# Reading a Designed Interface One Mutation at a Time: A Minibinder for an *Aegilops tauschii* C2 Domain-Containing Protein

The target is a C2 domain-containing protein from *Aegilops tauschii* subsp. *strangulata*.

Target sequence: QVVSRLRRSVVFLASFDGDTKLRECTGICIETSCSDSEATILTSRRLVPPTWPASLTIKVRLPNDQIVTGWIEDPGIYVDFFIVNIKEVSRVDATSLDRDIQFEPHTKAAAVCRCFSSGFLTVTSGLNLASPTSETIVSTCWIHKAGIGGPLVDFDGNFVGMNSSRTKMEKTAYVRRKQILRFLVFHGMVSVKEGVDDATQARINSEMKAIRPKVWTLPP

Starting minibinder sequence: VERKLRFIRKYKGRNYYVYEYELDIKDGKDNLTIIILIAVDKKGNIIKAIAFLSVNGKELEYYRLKR

Here is the predicted structure of the unmutated complex.
Amino acid sequence: QVVSRLRRSVVFLASFDGDTKLRECTGICIETSCSDSEATILTSRRLVPPTWPASLTIKVRLPNDQIVTGWIEDPGIYVDFFIVNIKEVSRVDATSLDRDIQFEPHTKAAAVCRCFSSGFLTVTSGLNLASPTSETIVSTCWIHKAGIGGPLVDFDGNFVGMNSSRTKMEKTAYVRRKQILRFLVFHGMVSVKEGVDDATQARINSEMKAIRPKVWTLPP
Amino acid sequence: VERKLRFIRKYKGRNYYVYEYELDIKDGKDNLTIIILIAVDKKGNIIKAIAFLSVNGKELEYYRLKR
């Protein structure tokens, strides 16, 4: 029953060139700091082929089975995911990414996907193999190709990350919650609410000043 | 006090590159991790830079880097 809380947050997406379907993904509606008039869907950048079609259209199948048109926010940006907006704010529930979850390696996890053919929510269980410091960010949850972009969650339904690819070792790579949040903050979509004391702030400012010349020397 | 600065990754967007660095600082009992994201346009100009802090595993905050 862990996924009953996500039933209204997880959606199916497809990209089209005119009438030709190109790619399919799962996505999850997320909470942002400014979205009273639009719903914000997190999904994989694999939703669109590397070469963008001239007549790109994004269709989103909502939890109530309606199909609506979405648009990709700032497609030239940051990384491993896309933000797709839709106007139908009342037809999806937003999931908060704010919750910082501490977990140990090999904790139970679930991948939540929308089924391509039926639109039904599907769930696979497995283990999160990553720790907070791991270089290899995978779970053992199996996903269909269209499950890329969907959430990996813990058994309380807390967001762990976004499933990004299937590996040859029958594991699923994912993008960490913290990585997604950093890019959302960097893009201005989410505000971080917790502060540090003045002494820590001053220490950080000093450390940043000291490394500024090294970071300005950008690697090729 | 130990400081370790690592270049993590360059991300290629349509109109920008984003560079990611990680600065780890060990100072007695405290572990600070600072993630730095720098947006650079196609001409090499730095557009934006934000640093994110974790203190002993605490949630990240952001700090706009001044030029």

All structures and all effects of mutations described here were computed from models and their interface scores; none was measured by experiment.

## Isoleucine in place of Leu32 and arginine in place of Tyr62

The first candidate carried two mutations to the starting design: isoleucine in place of Leu32 on strand 3, and arginine in place of Tyr62 on strand 5. It was a better predicted binder and became the baseline. Leu32 had no steady contact with the target, whereas Ile32 packed against the target's Arg203. Tyr62 had packed on the target's Val185 and Val192. Arg62 kept both contacts, added Lys193, formed a salt bridge with Asp98 and hydrogen-bonded to the backbone of Ser191. The new charge pairing probably helped, but the two mutations were made together and their shares cannot be separated here.

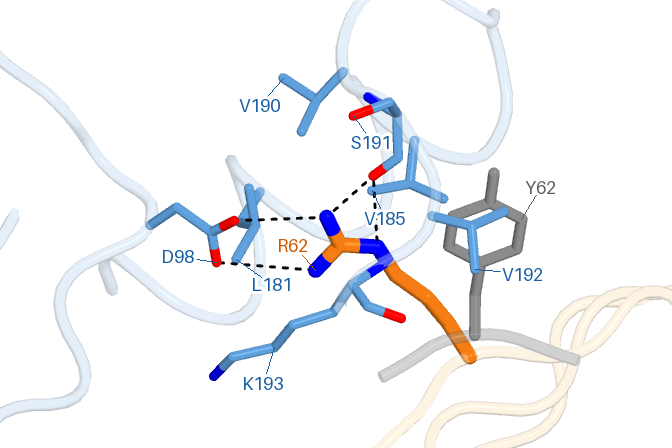
Arginine in place of Tyr62, with the old side chain in gray, the new one in orange and target residues including Asp98, Val185, Ser191 and Val192 in blue. These views use one predicted model apiece and draw its polar contacts as dashes; only those that persist from model to model count as bonds in the text.

## Lysine in place of Leu60

The next candidate had lysine in place of Leu60, on strand 5 of the binder. The modelled interaction got stronger, and Lys60 was carried forward in the baseline. Leu60 had packed on the target's Val196; Lys60 made only a glancing contact with the target's Lys193, which has the same charge. Nearby, the binder's Glu61 now packed on Val196. These contacts do not explain the gain.

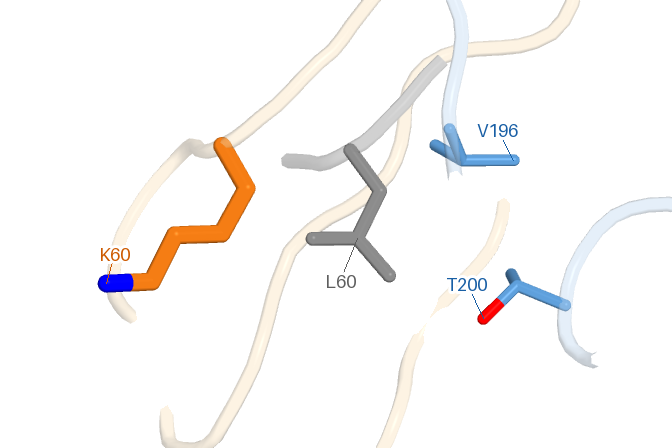
Lysine in place of Leu60, shown with the target's Val196 and Thr200.

## Methionine in place of Phe52

This candidate had methionine in place of Phe52, on strand 4. The mutation was predicted to destabilize the complex severely, so the baseline was kept. Phe52 had packed on Arg182 and Val185, both on a target helix. Met52 still reached Arg182 but no longer touched Val185. Methionine is nonpolar too, so the loss may reflect the missing aromatic ring. New polar contacts from the binder's Lys10 and Glu20 did not make up for it.

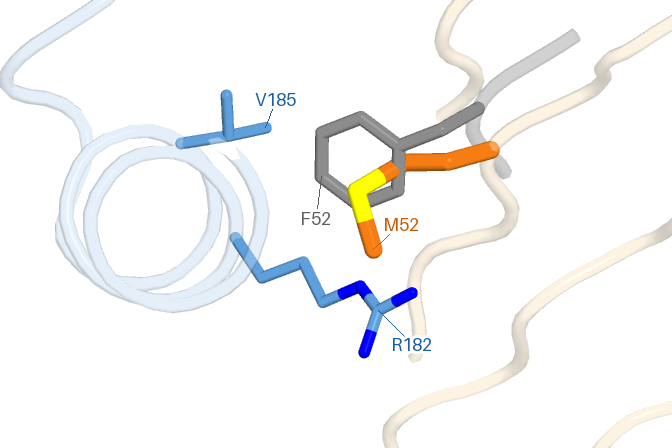
Methionine in place of Phe52, shown with the target's Arg182 and Val185.

## Aspartate in place of Tyr63

Here aspartate was tested in place of Tyr63, on strand 5. The modelled interface deteriorated sharply, and the baseline stood. Tyr63 had packed on the target's Val196 and Ile204. Asp63 lost both contacts and instead packed on and hydrogen-bonded to Gln201. A small, charged side chain is probably a poor substitute for a large aromatic one beside nonpolar residues. The binder's Glu59 also lost its backbone hydrogen bond to the target's Asp100.

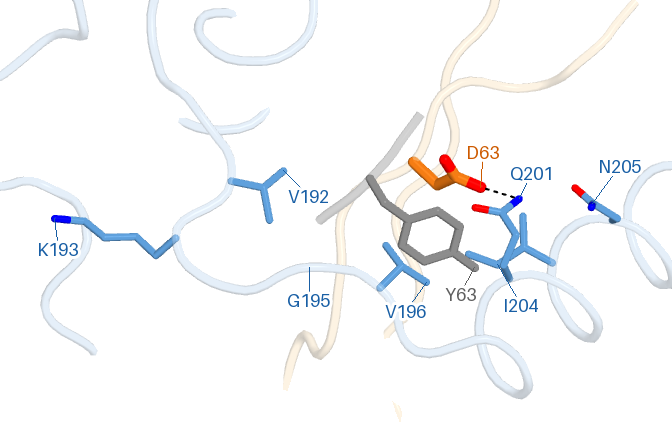
Aspartate in place of Tyr63, shown with target residues including Val196, Gln201 and Ile204.

## Alanine in place of Glu61

Another strand 5 candidate had alanine in place of Glu61. The predicted effect was positive, and Ala61 joined the baseline. Glu61 had packed on the target's Val196, while the much smaller Ala61 only brushed Val196 and Lys193. The contact list therefore shows no clear source for the gain. One possibility is that a small nonpolar residue suits the neighborhood of Val196 better than a charged one.

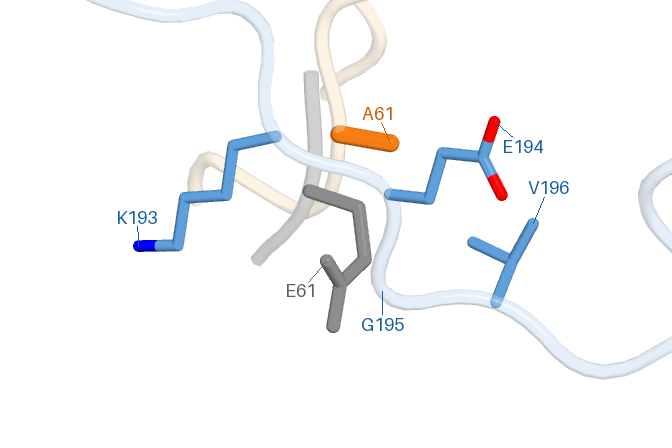
Alanine in place of Glu61, shown with the target's Lys193, Glu194, Gly195 and Val196.

## Isoleucine in place of Glu59

In this candidate, isoleucine stood in place of Glu59, on strand 5. It was a far poorer predicted binder, and the baseline was unchanged. Glu59 had formed a salt bridge with the target's Arg177, packed on Asp100 and Lys178, and hydrogen-bonded to Asp100 through its backbone, despite lying close to the like charges of Asp98 and Asp100. Ile59 packed on Leu181 and Val192 instead. The likely problem was the loss of negative charge beside Arg177, but the whole binder also shifted in the model, so the effect cannot be assigned to this side chain alone.

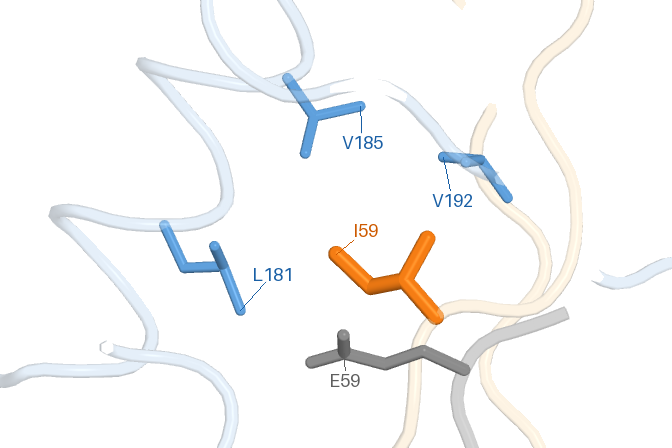
Isoleucine in place of Glu59, with the old binder laid onto the new pose, near the target's Leu181, Val185 and Val192.

## Asparagine in place of Lys48

Asparagine in place of Lys48, on strand 4, was the mutation in this candidate. The modelled interaction was essentially unchanged, and the baseline was retained. Lys48 had packed on the target's Phe186 and hydrogen-bonded to its backbone, and Asn48 did both. Asparagine is polar, which probably let it stand in for lysine here without the positive charge.

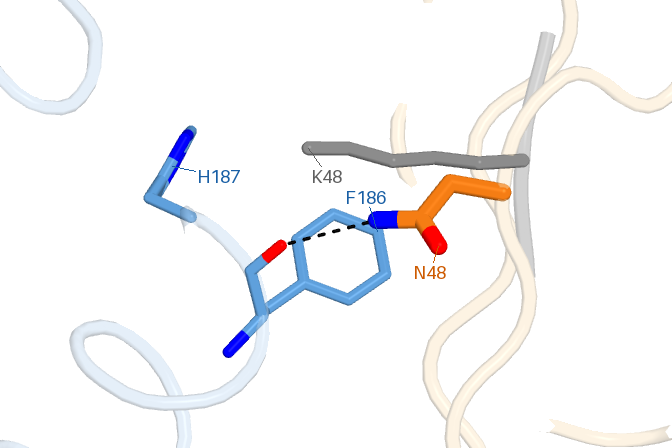
Asparagine in place of Lys48, shown with the target's Phe186 and His187.

## Phenylalanine in place of Tyr63

This candidate returned to position 63, with phenylalanine in place of Tyr63. Predicted binding stayed about the same, so the baseline did not change. Tyr63 packed on the target's Ile204; Phe63 kept that contact and added Glu194. Phenylalanine differs from tyrosine only in lacking the hydroxyl group, which therefore seems dispensable. With the aspartate result, this suggests that the aromatic ring is what matters at this position.

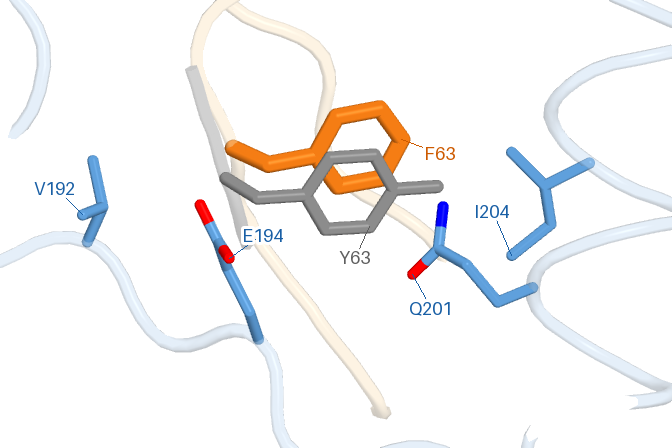
Phenylalanine in place of Tyr63, shown with the target's Val192, Glu194, Gln201 and Ile204.

## Tyrosine in place of Arg62

Here tyrosine, the starting design's residue, was put back in place of Arg62. The modelled interface deteriorated, and Arg62 stayed in the baseline. Arg62 had made a salt bridge with the target's Asp98, hydrogen bonds to Ser191 and Lys193, and packing contacts with Val185, Val192 and Lys193. Tyr62 kept only Val185. Tyrosine cannot replace arginine's positive charge beside Asp98, a likely reason for the loss. In the current baseline, then, Arg62 was favored on its own, although the contribution of Ile32 remained untested.

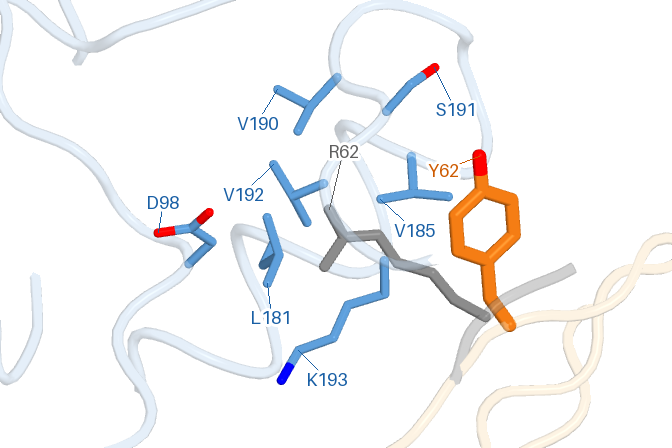
Tyrosine in place of Arg62, shown with target residues including Asp98, Val185, Ser191 and Lys193.

## Glutamine in place of Glu59

This candidate had glutamine in place of Glu59. It was a poorer predicted binder, and the baseline stood. Gln59 kept the backbone hydrogen bond to the target's Asp100 but lost the salt bridge with Arg177 and the packing on Asp100 and Lys178. Glutamine is close to glutamate in size but uncharged, so the result suggests that the negative charge itself is useful, even with Asp98 and Asp100 nearby.

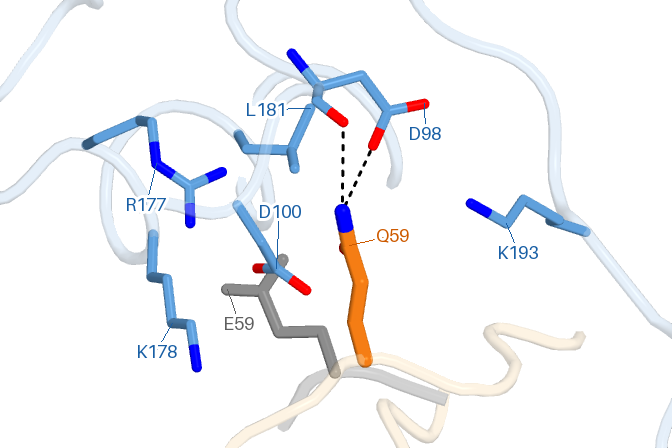
Glutamine in place of Glu59, shown with target residues including Asp98, Asp100, Arg177 and Lys178.

## Methionine in place of Ile35

The mutation here was methionine in place of Ile35, on strand 3. The predicted effect was neutral, and the baseline was kept. Both side chains packed on the target's Arg182. Because both are nonpolar and of similar size, the exchange probably altered little of consequence.

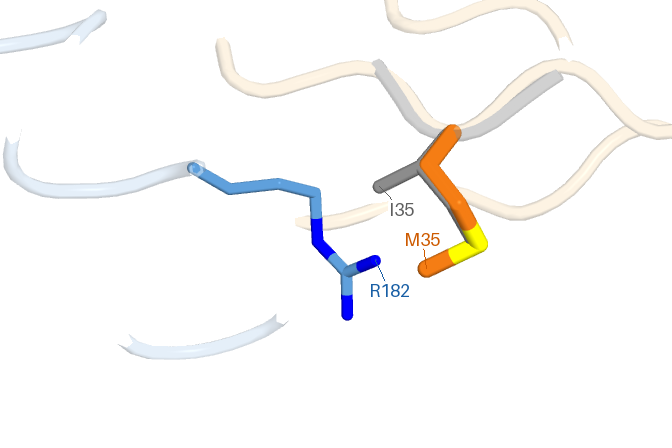
Methionine in place of Ile35, shown with the target's Arg182.

## Leucine in place of Tyr19 and aspartate in place of Glu59

This candidate combined leucine in place of Tyr19, on strand 2, with aspartate in place of Glu59. Together they left the predicted binding about level, and the baseline was not replaced. Tyr19 had no steady contact with the target, while Leu19 packed on Val215. Asp59 kept the backbone hydrogen bond to Asp100 and exchanged the salt bridge with Arg177 for one with Lys178. Retaining the negative charge may have preserved the interaction, but one mutation could also have masked the effect of the other.

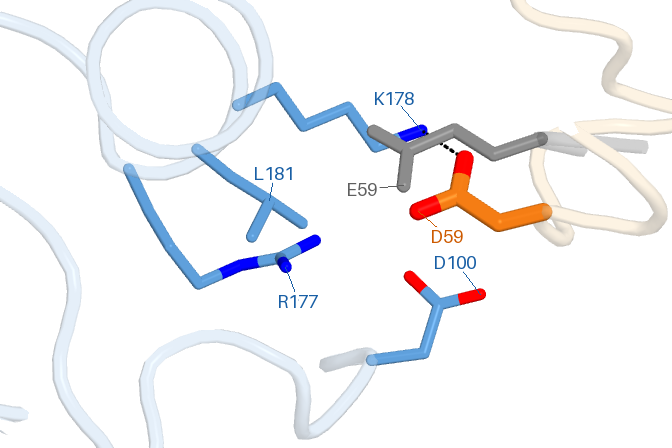
Aspartate in place of Glu59, shown with the target's Asp100, Arg177, Lys178 and Leu181.

## Lysine in place of Leu37

Lysine was tested in place of Leu37, on strand 3. The mutation was predicted to destabilize the complex, and the baseline remained. Leu37 had packed on the target's Arg182 and Phe186; Lys37 kept only Phe186. A positive charge is probably poorly matched to the neighborhood of Arg182. Elsewhere, the binder's Lys12 and Arg14 lost backbone hydrogen bonds to the target's Tyr78 and Gly76.

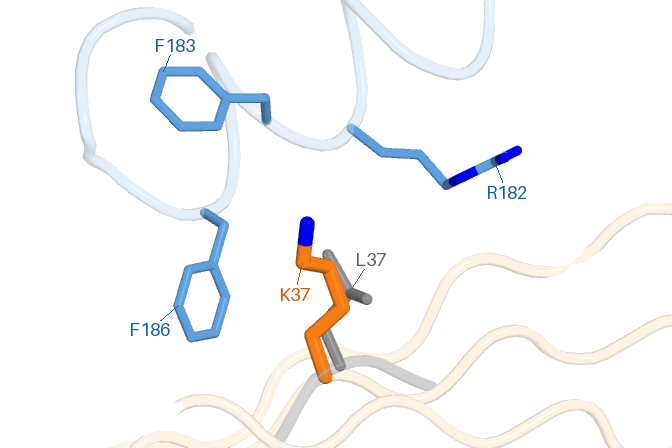
Lysine in place of Leu37, shown with the target's Arg182, Phe183 and Phe186.

## Tyrosine in place of Lys58

This candidate had tyrosine in place of Lys58, on strand 5. The modelled interaction got weaker, so the baseline was left as it was. Lys58 had only skimmed the target's Asp100 and Gln102, whereas Tyr58 packed on Gln102. The added contact brought no predicted benefit. Losing a positive charge near Asp100 may have contributed, as may the loss of the backbone hydrogen bond between the binder's Lys12 and the target's Tyr78.

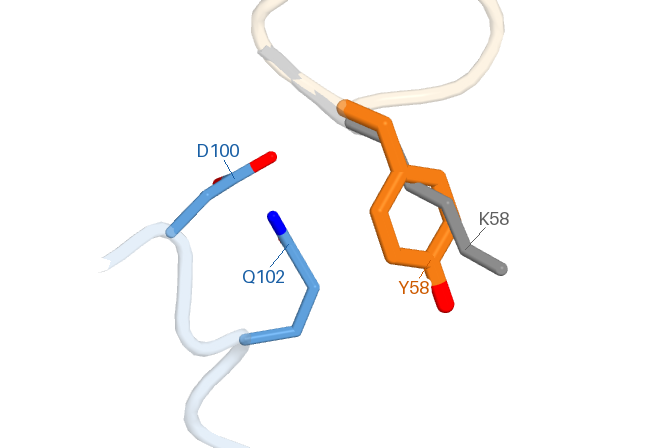
Tyrosine in place of Lys58, shown with the target's Asp100 and Gln102.

## Asparagine in place of Arg14

Asparagine in place of Arg14, in a binder loop, was the next mutation. It made no appreciable difference to the modelled interface, and the baseline was kept. Arg14 had formed a salt bridge with the target's Asp74 and a backbone hydrogen bond with Gly76. Asn14 lost the first and kept the second, which suggests that the salt bridge contributed little.

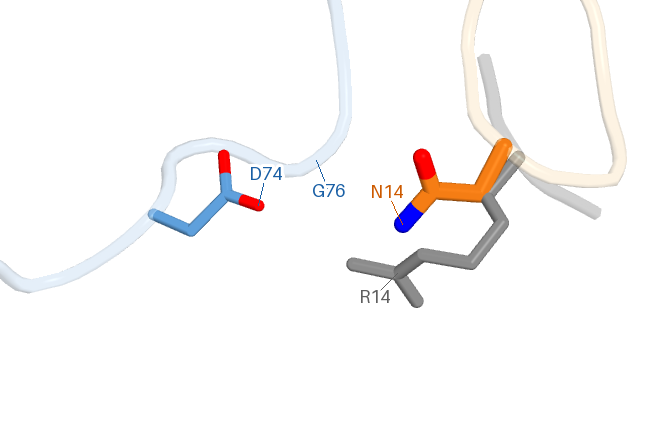
Asparagine in place of Arg14, shown with the target's Asp74 and Gly76.

## Phenylalanine in place of Tyr11

Here phenylalanine took the place of Tyr11, on strand 1. The candidate was predicted to bind about as well as the baseline, which was retained. Tyr11 had packed on the target's Ile77 and Phe183 and hydrogen-bonded to Gln179. Phe11 kept only the Phe183 contact. The aromatic ring was preserved, and the hydroxyl group's hydrogen bond appears to have been worth little.

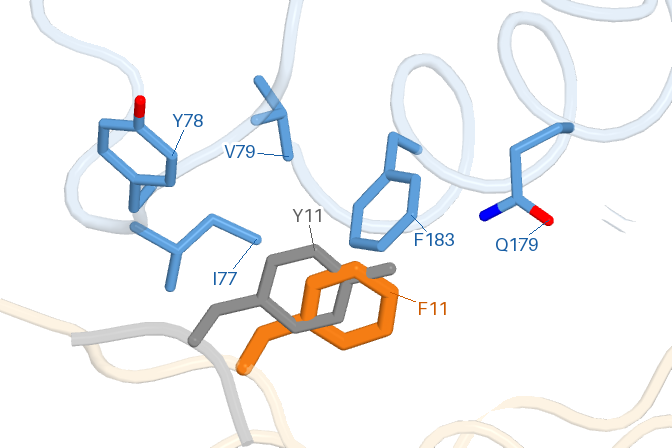
Phenylalanine in place of Tyr11, shown with target residues including Ile77, Gln179 and Phe183.

## Isoleucine in place of Arg14

This candidate had isoleucine in place of Arg14. Its predicted binding was on a par with the baseline, which did not change. As with asparagine, the salt bridge with the target's Asp74 disappeared while the backbone hydrogen bond with Gly76 remained. Polar and nonpolar replacements thus gave the same result, so the side chain at this position seems to matter little.

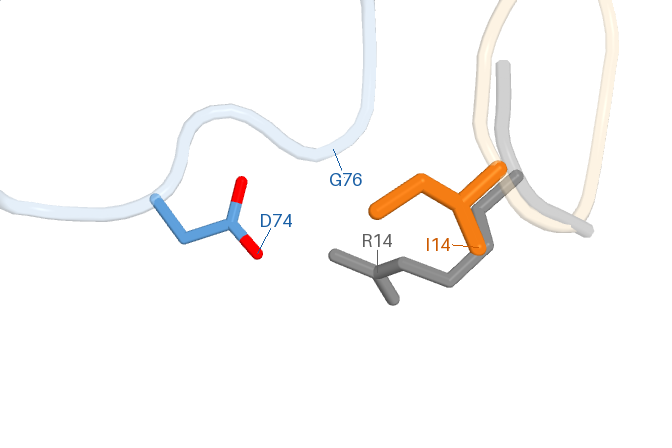
Isoleucine in place of Arg14, shown with the target's Asp74 and Gly76.

## Arginine in place of Ile25

Arginine was placed at position 25, on strand 2, in place of Ile25. The predicted effect was negative, and the baseline held. Ile25 had packed on the target's Glu207. Arg25 formed a salt bridge with Glu207 but also lay close to the like charge of Arg203, which may have offset the benefit. The binder's Leu23 also lost its packing on Ile211.

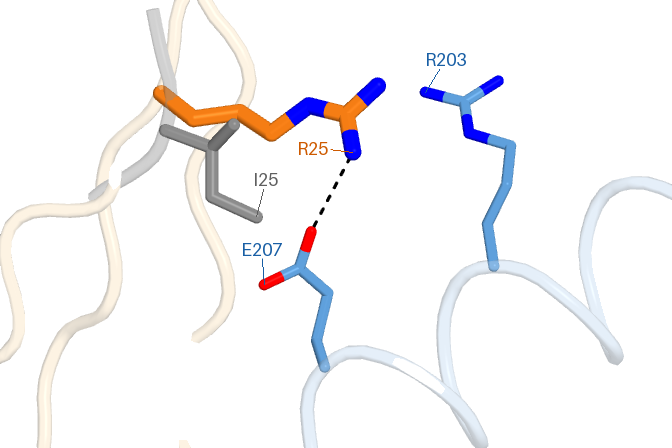
Arginine in place of Ile25, shown with the target's Arg203 and Glu207.

## The final design

The best design overall was the baseline with Ile32, Lys60, Ala61 and Arg62. It was a far better predicted binder than the starting design.

Final minibinder sequence: VERKLRFIRKYKGRNYYVYEYELDIKDGKDNITIIILIAVDKKGNIIKAIAFLSVNGKEKARYRLKR

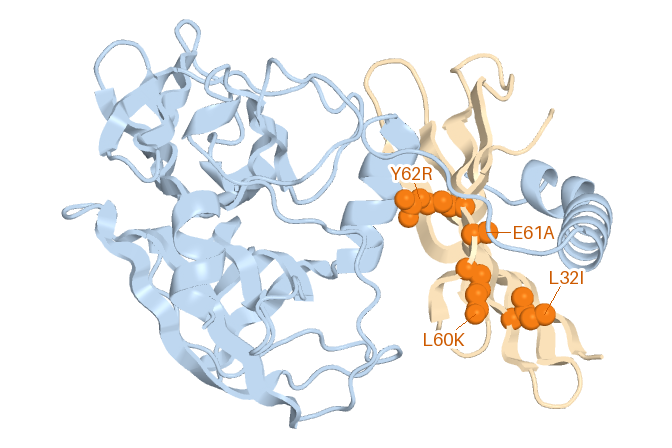
The whole final complex, with the target in pale blue, the binder in pale orange and the side chains that differ from the starting design as orange spheres.

## What this target wants from a binder

The predictions favor a binder that meets the target's helix around Arg182, Val185 and Phe186 with nonpolar side chains. Phe52 was strongly preferred to methionine, and Leu37 to lysine. Position 63, beside Ile204, needs an aromatic ring: tyrosine and phenylalanine were equivalent, while aspartate was far worse.

Charge should be placed according to its neighbors. Arginine suits position 62, near Asp98. A negative charge suits position 59, near Arg177 and Lys178: glutamine and isoleucine were both worse, while aspartate held level, though only alongside leucine at position 19. Position 58 favored lysine over tyrosine. At position 25, isoleucine was preferred to arginine, so a new salt bridge is no guarantee of improvement when a like charge sits close by.

Positions 11, 14, 35 and 48 tolerated the replacements tried, which leaves some freedom there. Lysine at position 60 and alanine at position 61 were favored for reasons the contacts do not make clear, and the separate value of isoleucine at position 32 is unknown. Above all, the predictions advise against putting a charge in place of Tyr63 or Leu37, removing the negative charge at position 59, or judging a mutation by the number of contacts it adds.